Client: My target is a CBM-cenC domain-containing protein from Hymenobacter: MNKLALSLLLLPGLAACSAGPGEGQWVGDYVTRSDFESVVGWGGDAASLTKERAHSGMYAVKVDAGREYGQTYDVAVGQAAVHPLKGLELNAWALLMGPQSTGSVVLQIVDTSNSGFRVVHTEQLNLADQIKDYKEWKPVSQRFTLPPDLKPEYRLRIYLWRNTASEPVYLDDLSVKALE

The starting design is a 63-residue minibinder: SDAAEAYKKFLDEMNPILEKMYEEFEAAGGLEDESGEAEDELFKAMMTVFHTGYLAFKKEQAQ

A model of the two together, with the target as the first chain:
Amino acid sequence: MNKLALSLLLLPGLAACSAGPGEGQWVGDYVTRSDFESVVGWGGDAASLTKERAHSGMYAVKVDAGREYGQTYDVAVGQAAVHPLKGLELNAWALLMGPQSTGSVVLQIVDTSNSGFRVVHTEQLNLADQIKDYKEWKPVSQRFTLPPDLKPEYRLRIYLWRNTASEPVYLDDLSVKALE
Amino acid sequence: SDAAEAYKKFLDEMNPILEKMYEEFEAAGGLEDESGEAEDELFKAMMTVFHTGYLAFKKEQAQ
């Protein structure tokens, strides 16, 4: 499904220049890492990148009352890992401005073949579940078990979502590792 | 399990809605917007529809 103007699918995931691992076991390799200073592999709402606050460098992704979704990472499942993708470990730094910064990092598996757009699986990391100190950058971490039999042409999508937040949420220095 | 089956049923109910939204956008020539803004708005609309349904599904499962 080639959508030339589709910002959610504009990216070839070049970050994995470690192409050589195809001949051996793939252990602990990153699916993606982003300090949001370079958005290779990330697309969507560029206005969600902000200089207001950052954990590292100059930029972070922000959602708030006026911006429901942040930049989205989108990659083919078969490109995310050399072996069948059974789980993911997400790590990031988040800044919650108050107790109503109830945003989430969403991880979805979607099928964009044949039928256009079909959700296969979704997971969320609810940031307020892990962060109780506000106006300070705090680490978050979560492992996700993925359903079996994911097809390599499915898309893995990751993005910051405002959810129920009425106070700002910032995300920076995100990394995702394949588990297996 | 009953929970896994309920989740699958929820997805089977939601996905035709998302597929129809995408089909109508494509048929209306939305992919010809080279700026990508129309597609960004479609994606936001589809995610909002999906997440609204998902929150309702989670409330039903908690009862």

Where does it sit?

Consultant: Two binder helices lie against the target's strands and neighbouring loops. Helix 1 follows the target from Gly116 to Thr122. Helix 2 shares that stretch and also reaches the target's Asp45, Tyr69, Tyr159 and Trp161. All structures and binding effects here are computed predictions rather than measurements.

Client: What does tyrosine in place of the binder's Leu31 do to binding?

Consultant: Leu31 sits in a loop, with no lasting contact with the target. Predicted binding holds steady. Tyrosine finds no partner either, so the parent, meaning the best design so far, stays as it is.

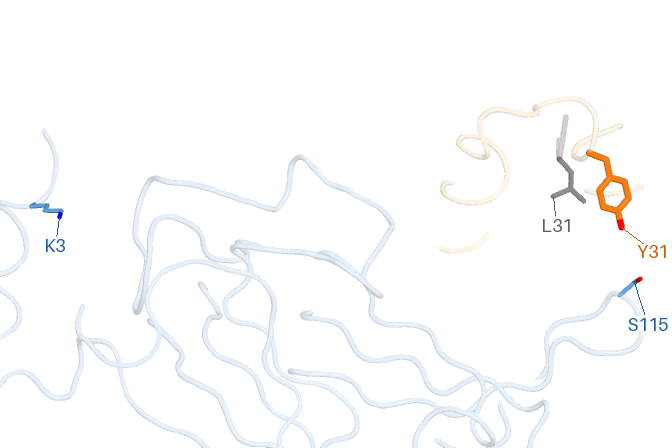
Tyrosine (orange) in place of Leu31 (gray), with the target's Lys3 and Ser115 in blue. Here and below, any dashes link polar atoms that lie close in one sampled model; the text goes by what most predictions agree on, which may be fewer bonds.

Client: Does a variant with methionine in place of Glu39 and serine in place of Phe50 weaken or strengthen the association?

Consultant: Both are on helix 2, where Glu39 has no regular target partner and Phe50 rests on the target's Val119 and Thr122. The pair is predicted to weaken it and is dropped. Met39 stays unengaged, while Ser50 hydrogen-bonds to the target's Gln108. The binder shifts, bringing its Tyr7 to the target's His121 and its Met14 to Val119. Lost nonpolar packing may be the cost, though this variant cannot separate the changes.

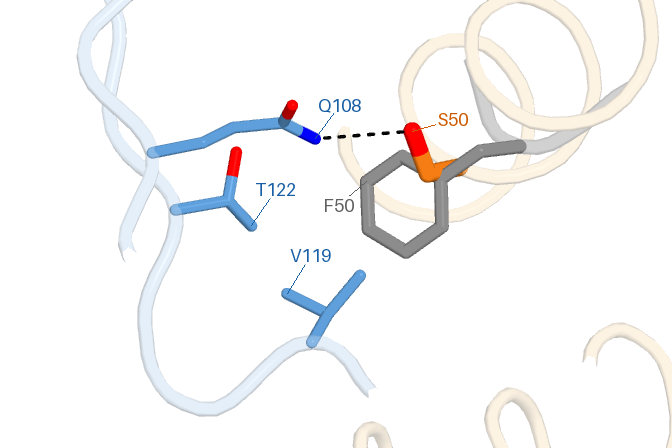
Serine in place of Phe50, with the target's Gln108, Val119 and Thr122.

Client: Does glutamine in place of Tyr22 make the binder less effective?

Consultant: Tyr22, on helix 1, lies against the target's Gly116. The variant is modelled as about equally effective, and the parent stays. Glutamine only grazes the target's Ser115 and Gly116, suggesting that the ring contributes little in this design.

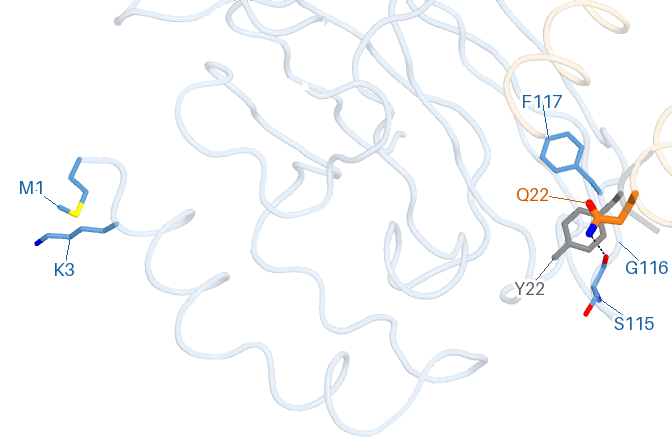
Glutamine in place of Tyr22, with target residues including Ser115, Gly116 and Phe117.

Client: What happens with isoleucine in place of Lys44?

Consultant: This helix 2 lysine forms a salt bridge with the target's Asp45 and leans on its Tyr69. Predicted binding weakens, so lysine stays. Isoleucine preserves the Tyr69 contact but has no charge to pair with Asp45, which probably explains the loss.

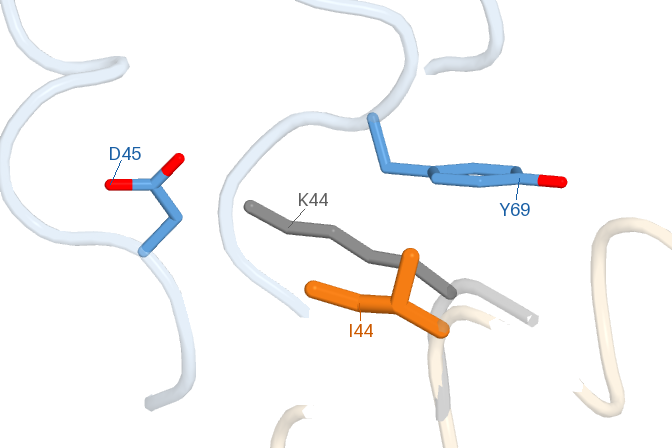
Isoleucine in place of Lys44, with the target's Asp45 and Tyr69.

Client: Does serine in place of Phe50, by itself, weaken or strengthen the association?

Consultant: Removing the ring that covers the target's Val119 and Thr122 weakens the computed association, so Phe50 stays. Serine again bonds to the target's Gln108, and the binder's Met14, Tyr22 and His51 gain contacts. Apparently these cannot make up for nonpolar packing. A new hydrogen bond often earns little, since both partners give up bonds to water.

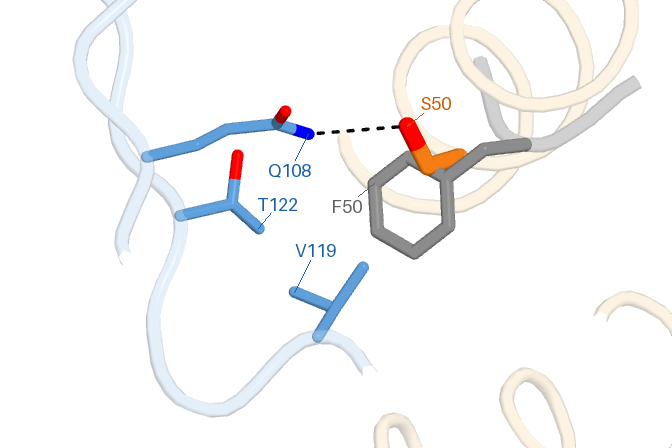
Serine in place of Phe50 as a single change, with the target's Gln108, Val119 and Thr122.

Client: Is the binder less effective with tryptophan in place of Asn15?

Consultant: Asn15, on helix 1, fits against the target's Arg118 and Val119 and hydrogen-bonds to the Val119 backbone. The variant is predicted to be far less effective and is discarded. It has no reliable placement on the target, so I cannot describe new contacts. Plausibly, the bulky ring both breaks the backbone bond and crowds the strand.

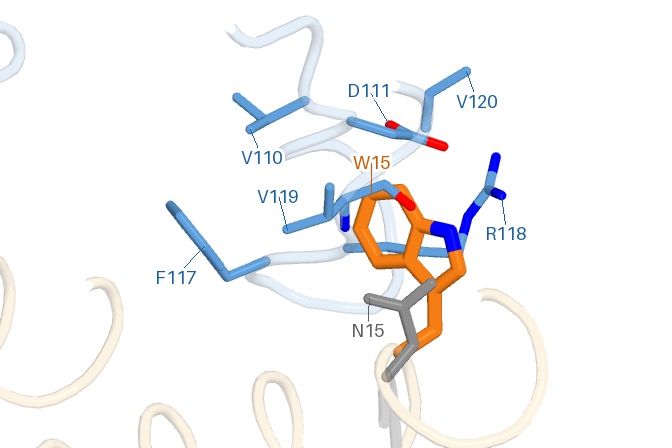
Tryptophan in place of Asn15, overlaid on the parent's pose, with target residues including Arg118 and Val119.

Client: What does lysine in place of Glu26 do to binding?

Consultant: Glu26, on helix 1, makes no consistent contact with the target. The change strengthens predicted binding, and this variant becomes the parent. Lys26 touches the target's Ser115 and hydrogen-bonds to its backbone. Lysine is long and can donate a bond to a backbone carbonyl, which charged glutamate cannot, and that may be its advantage.

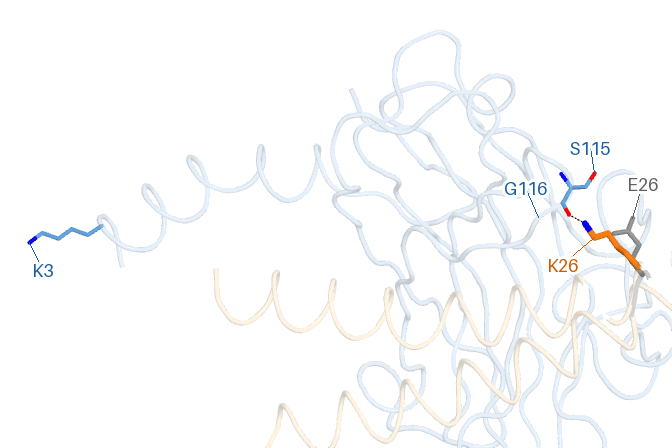
Lysine in place of Glu26, with the target's Lys3, Ser115 and Gly116.

Client: Take glutamate in place of Asp40 with asparagine in place of His51. Is the association weaker or stronger?

Consultant: On helix 2, Asp40 brushes the target's Gly44, while His51 contacts the target's Tyr69, Val106 and Trp161 and hydrogen-bonds to its Tyr159. The modelled association is stronger, and both changes join Lys26 in the parent. Glu40 still only brushes Gly44. Asn51 keeps the Tyr159 bond and Trp161 contact and adds a bond to the target's Gln108, though the binder's Tyr22 loses contact with the target's Phe117. A compact amide that both donates and accepts may suit these polar partners, but neither change can take sole credit.

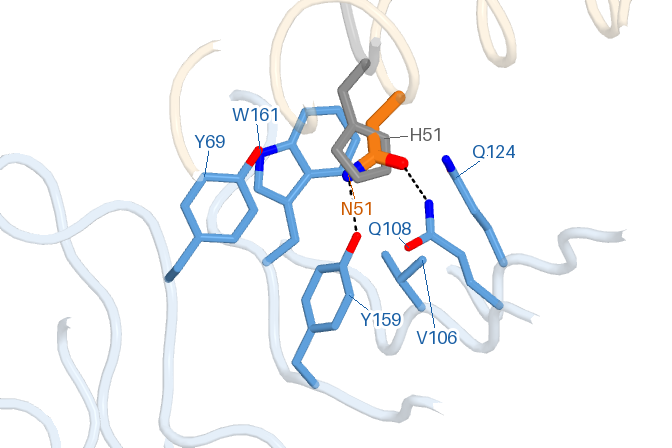
Asparagine in place of His51, with target residues including Gln108, Tyr159 and Trp161.

Client: Does valine in place of Phe50 leave the binder less effective?

Consultant: Phe50 still covers the target's Val119 and Thr122. The variant is expected to bind about as well, and the parent stays. Valine retains Val119, which serine loses, so that nonpolar contact may be what matters. Elsewhere the binder's Phe10, Phe43 and Leu55 gain contacts, perhaps offsetting the loss of the bond between Lys26 and the target's Ser115.

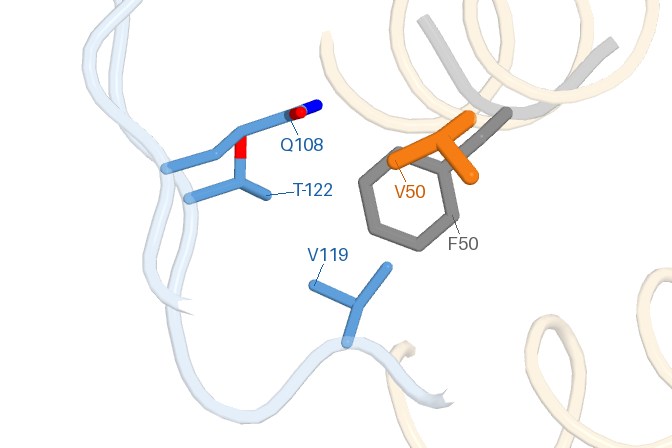
Valine in place of Phe50, with the target's Gln108, Val119 and Thr122.

Client: What do aspartate in place of Glu40 and tryptophan in place of Phe43 do together?

Consultant: In the parent's helix 2, Glu40 skims the target's Gly44 and Phe43 meets its Phe117. Nothing notable happens to predicted binding, and neither change is kept. Asp40 has no stable partner, while Trp43 reaches the target's Arg157 as well as Phe117. The larger ring seems to fit without helping, although the two changes could cancel.

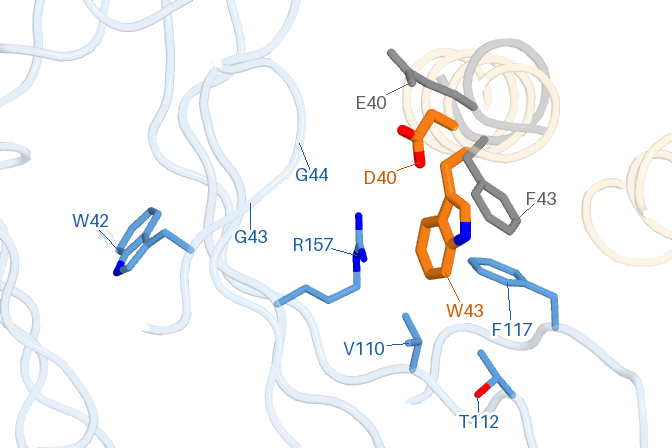
Tryptophan in place of Phe43 and aspartate in place of Glu40, with target residues including Gly44, Phe117 and Arg157.

Client: Does glutamate in place of Tyr7 weaken or strengthen the association?

Consultant: Tyr7, on helix 1, lies against the target's His121 and hydrogen-bonds to both that residue and the neighbouring Thr122 backbone. The change is predicted to weaken it, so tyrosine stays. Glu7 keeps only a bond to His121. The binder's Leu11 and Tyr54 pick up contacts, but these apparently cannot replace the ring's packing and reach.

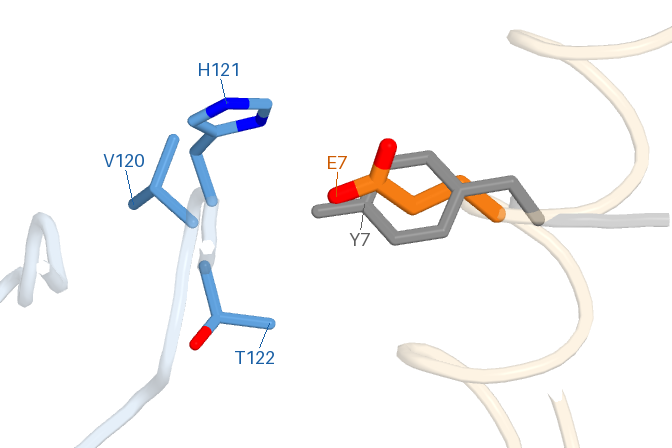
Glutamate in place of Tyr7, with the target's Val120, His121 and Thr122.

Client: With tyrosine in place of Asn15 and histidine in place of Asn51, is the binder less effective?

Consultant: Asn15 touches the target's Arg118 and bonds to its Val119 backbone; Asn51 bonds to the target's Gln108 and Tyr159 beside Trp161. The prediction is far less effective binding, with no dependable pose, so the parent stays. Earlier designs dock with His51, making the large ring at position 15 my main suspect, though it is not isolated here.

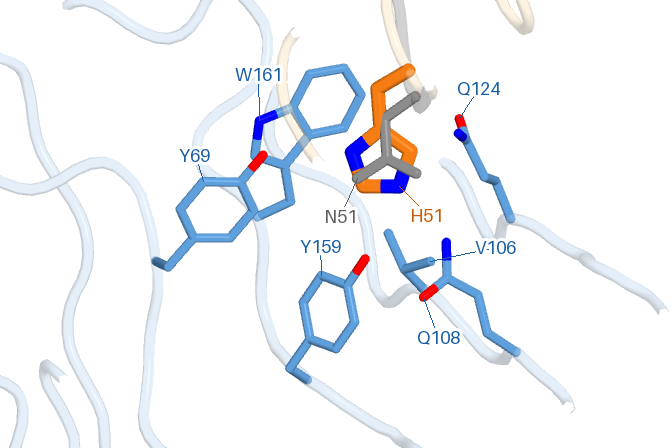
Histidine in place of Asn51, overlaid on the parent's pose, with target residues including Gln108, Tyr159 and Trp161.

Client: How does arginine in place of Glu40 affect binding?

Consultant: Glu40 has just its glancing contact with the target's Gly44. Computed binding holds steady, and the parent is unchanged. Arginine engages Gly44 no more closely. Since even reversing the charge matters little, position 40 looks peripheral, which points indirectly to Asn51 for the earlier gain.

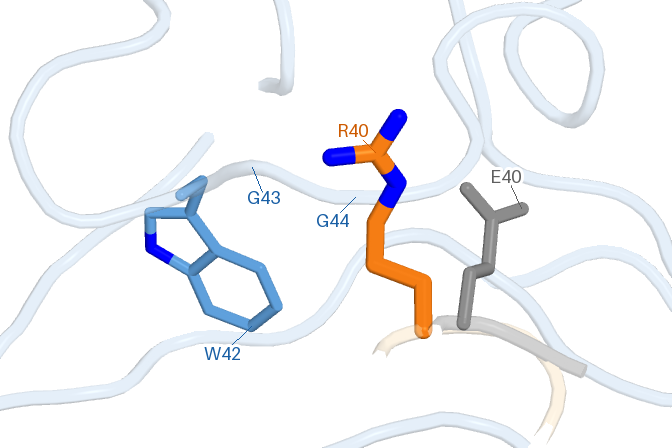
Arginine in place of Glu40, with the target's Trp42, Gly43 and Gly44.

Client: Does phenylalanine in place of Leu18 loosen or tighten the association?

Consultant: Leu18, on helix 1, presses against the target's Phe117. The predicted association is far weaker, so leucine stays. Phe18 still meets Phe117, while Lys26 loses its bond to the target's Ser115. That bond also disappears harmlessly in the Val50 variant, so the contacts do not explain so large a drop. The rigid ring may fit poorly.

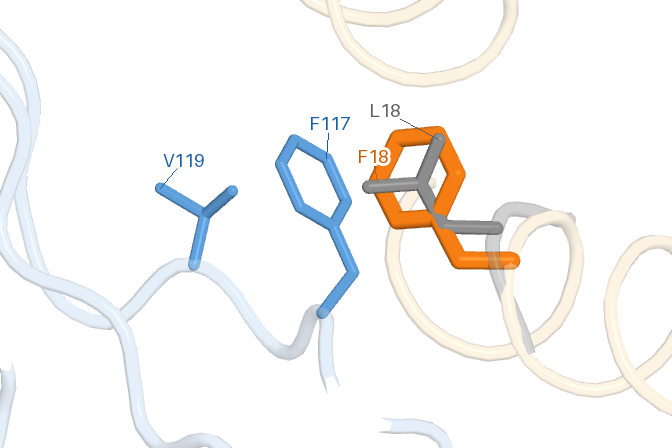
Phenylalanine in place of Leu18, with the target's Phe117 and Val119.

Client: Does asparagine in place of Leu55 make the binder less effective?

Consultant: Leu55, on helix 2, rests on the target's Trp161. The variant is predicted to bind more effectively and becomes the parent. Asn55 keeps that contact and adds a hydrogen bond to the target's Asn163. Being close to leucine in size, it probably fills the same space while satisfying a polar neighbour.

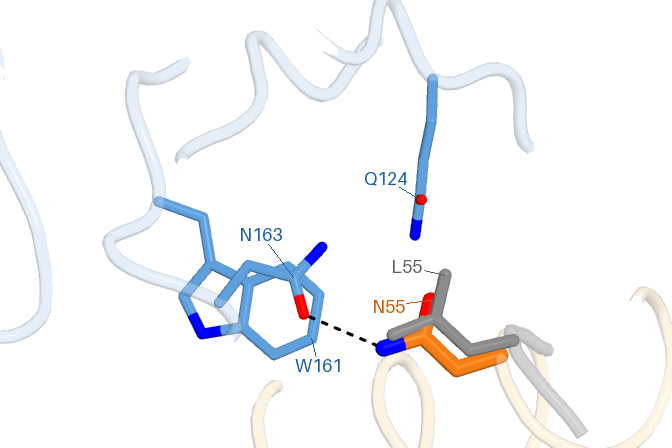
Asparagine in place of Leu55, with the target's Gln124, Trp161 and Asn163.

Client: What do methionine in place of Asn15 and asparagine in place of Tyr22 do to binding?

Consultant: Asn15 holds the target's Val119 backbone beside Arg118, and Tyr22 now spans the target's Ser115, Gly116 and Phe117. Predicted binding weakens greatly, and the variant is dropped. No trustworthy pose emerges. Methionine's side chain cannot reproduce the amide's hydrogen bond, a likely cause, but losing the tyrosine ring may contribute too.

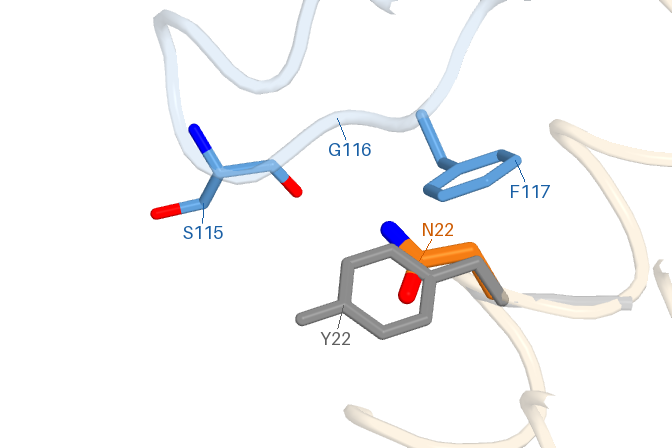
Asparagine in place of Tyr22, overlaid on the parent's pose, with the target's Ser115, Gly116 and Phe117.

Client: Which design comes out best overall?

Consultant: The one carrying Lys26, Glu40, Asn51 and Asn55: SDAAEAYKKFLDEMNPILEKMYEEFKAAGGLEDESGEAEEELFKAMMTVFNTGYNAFKKEQAQ

It is predicted to bind far better than the starting design, and its interface is modelled with confidence.

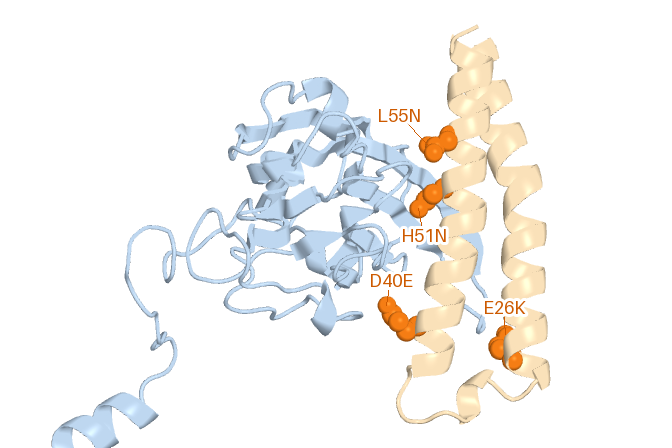
The final complex, with the target pale blue, the binder pale orange and the side chains that differ from the start as orange spheres.

Client: So what does this target want from a binder?

Consultant: On helix 1, the predictions favor side chains that engage the target's backbone: tyrosine at 7 for Thr122, with its ring against His121, a small amide at 15 for Val119, and lysine at 26 for Ser115. At 18 they favor leucine against the target's Phe117.

On helix 2, they favor a positive charge at 44 for the target's Asp45 and a nonpolar residue at 50, phenylalanine or valine, for its Val119. Asparagines at 51 and 55 lie against the target's Trp161 while bonding to its Gln108, Tyr159 and Asn163, with cleaner evidence for 55. The binder's Met46, Met47, Thr48 and Tyr54 also make contacts, but no variant tests them. Positions 31 and 40 appear permissive.

The predictions argue against phenylalanine at 18, serine at 50, glutamate at 7 and isoleucine at 44. Above all, they favor keeping Asn15, since every variant with a larger side chain there, alone or with another change, lacks a reliable pose.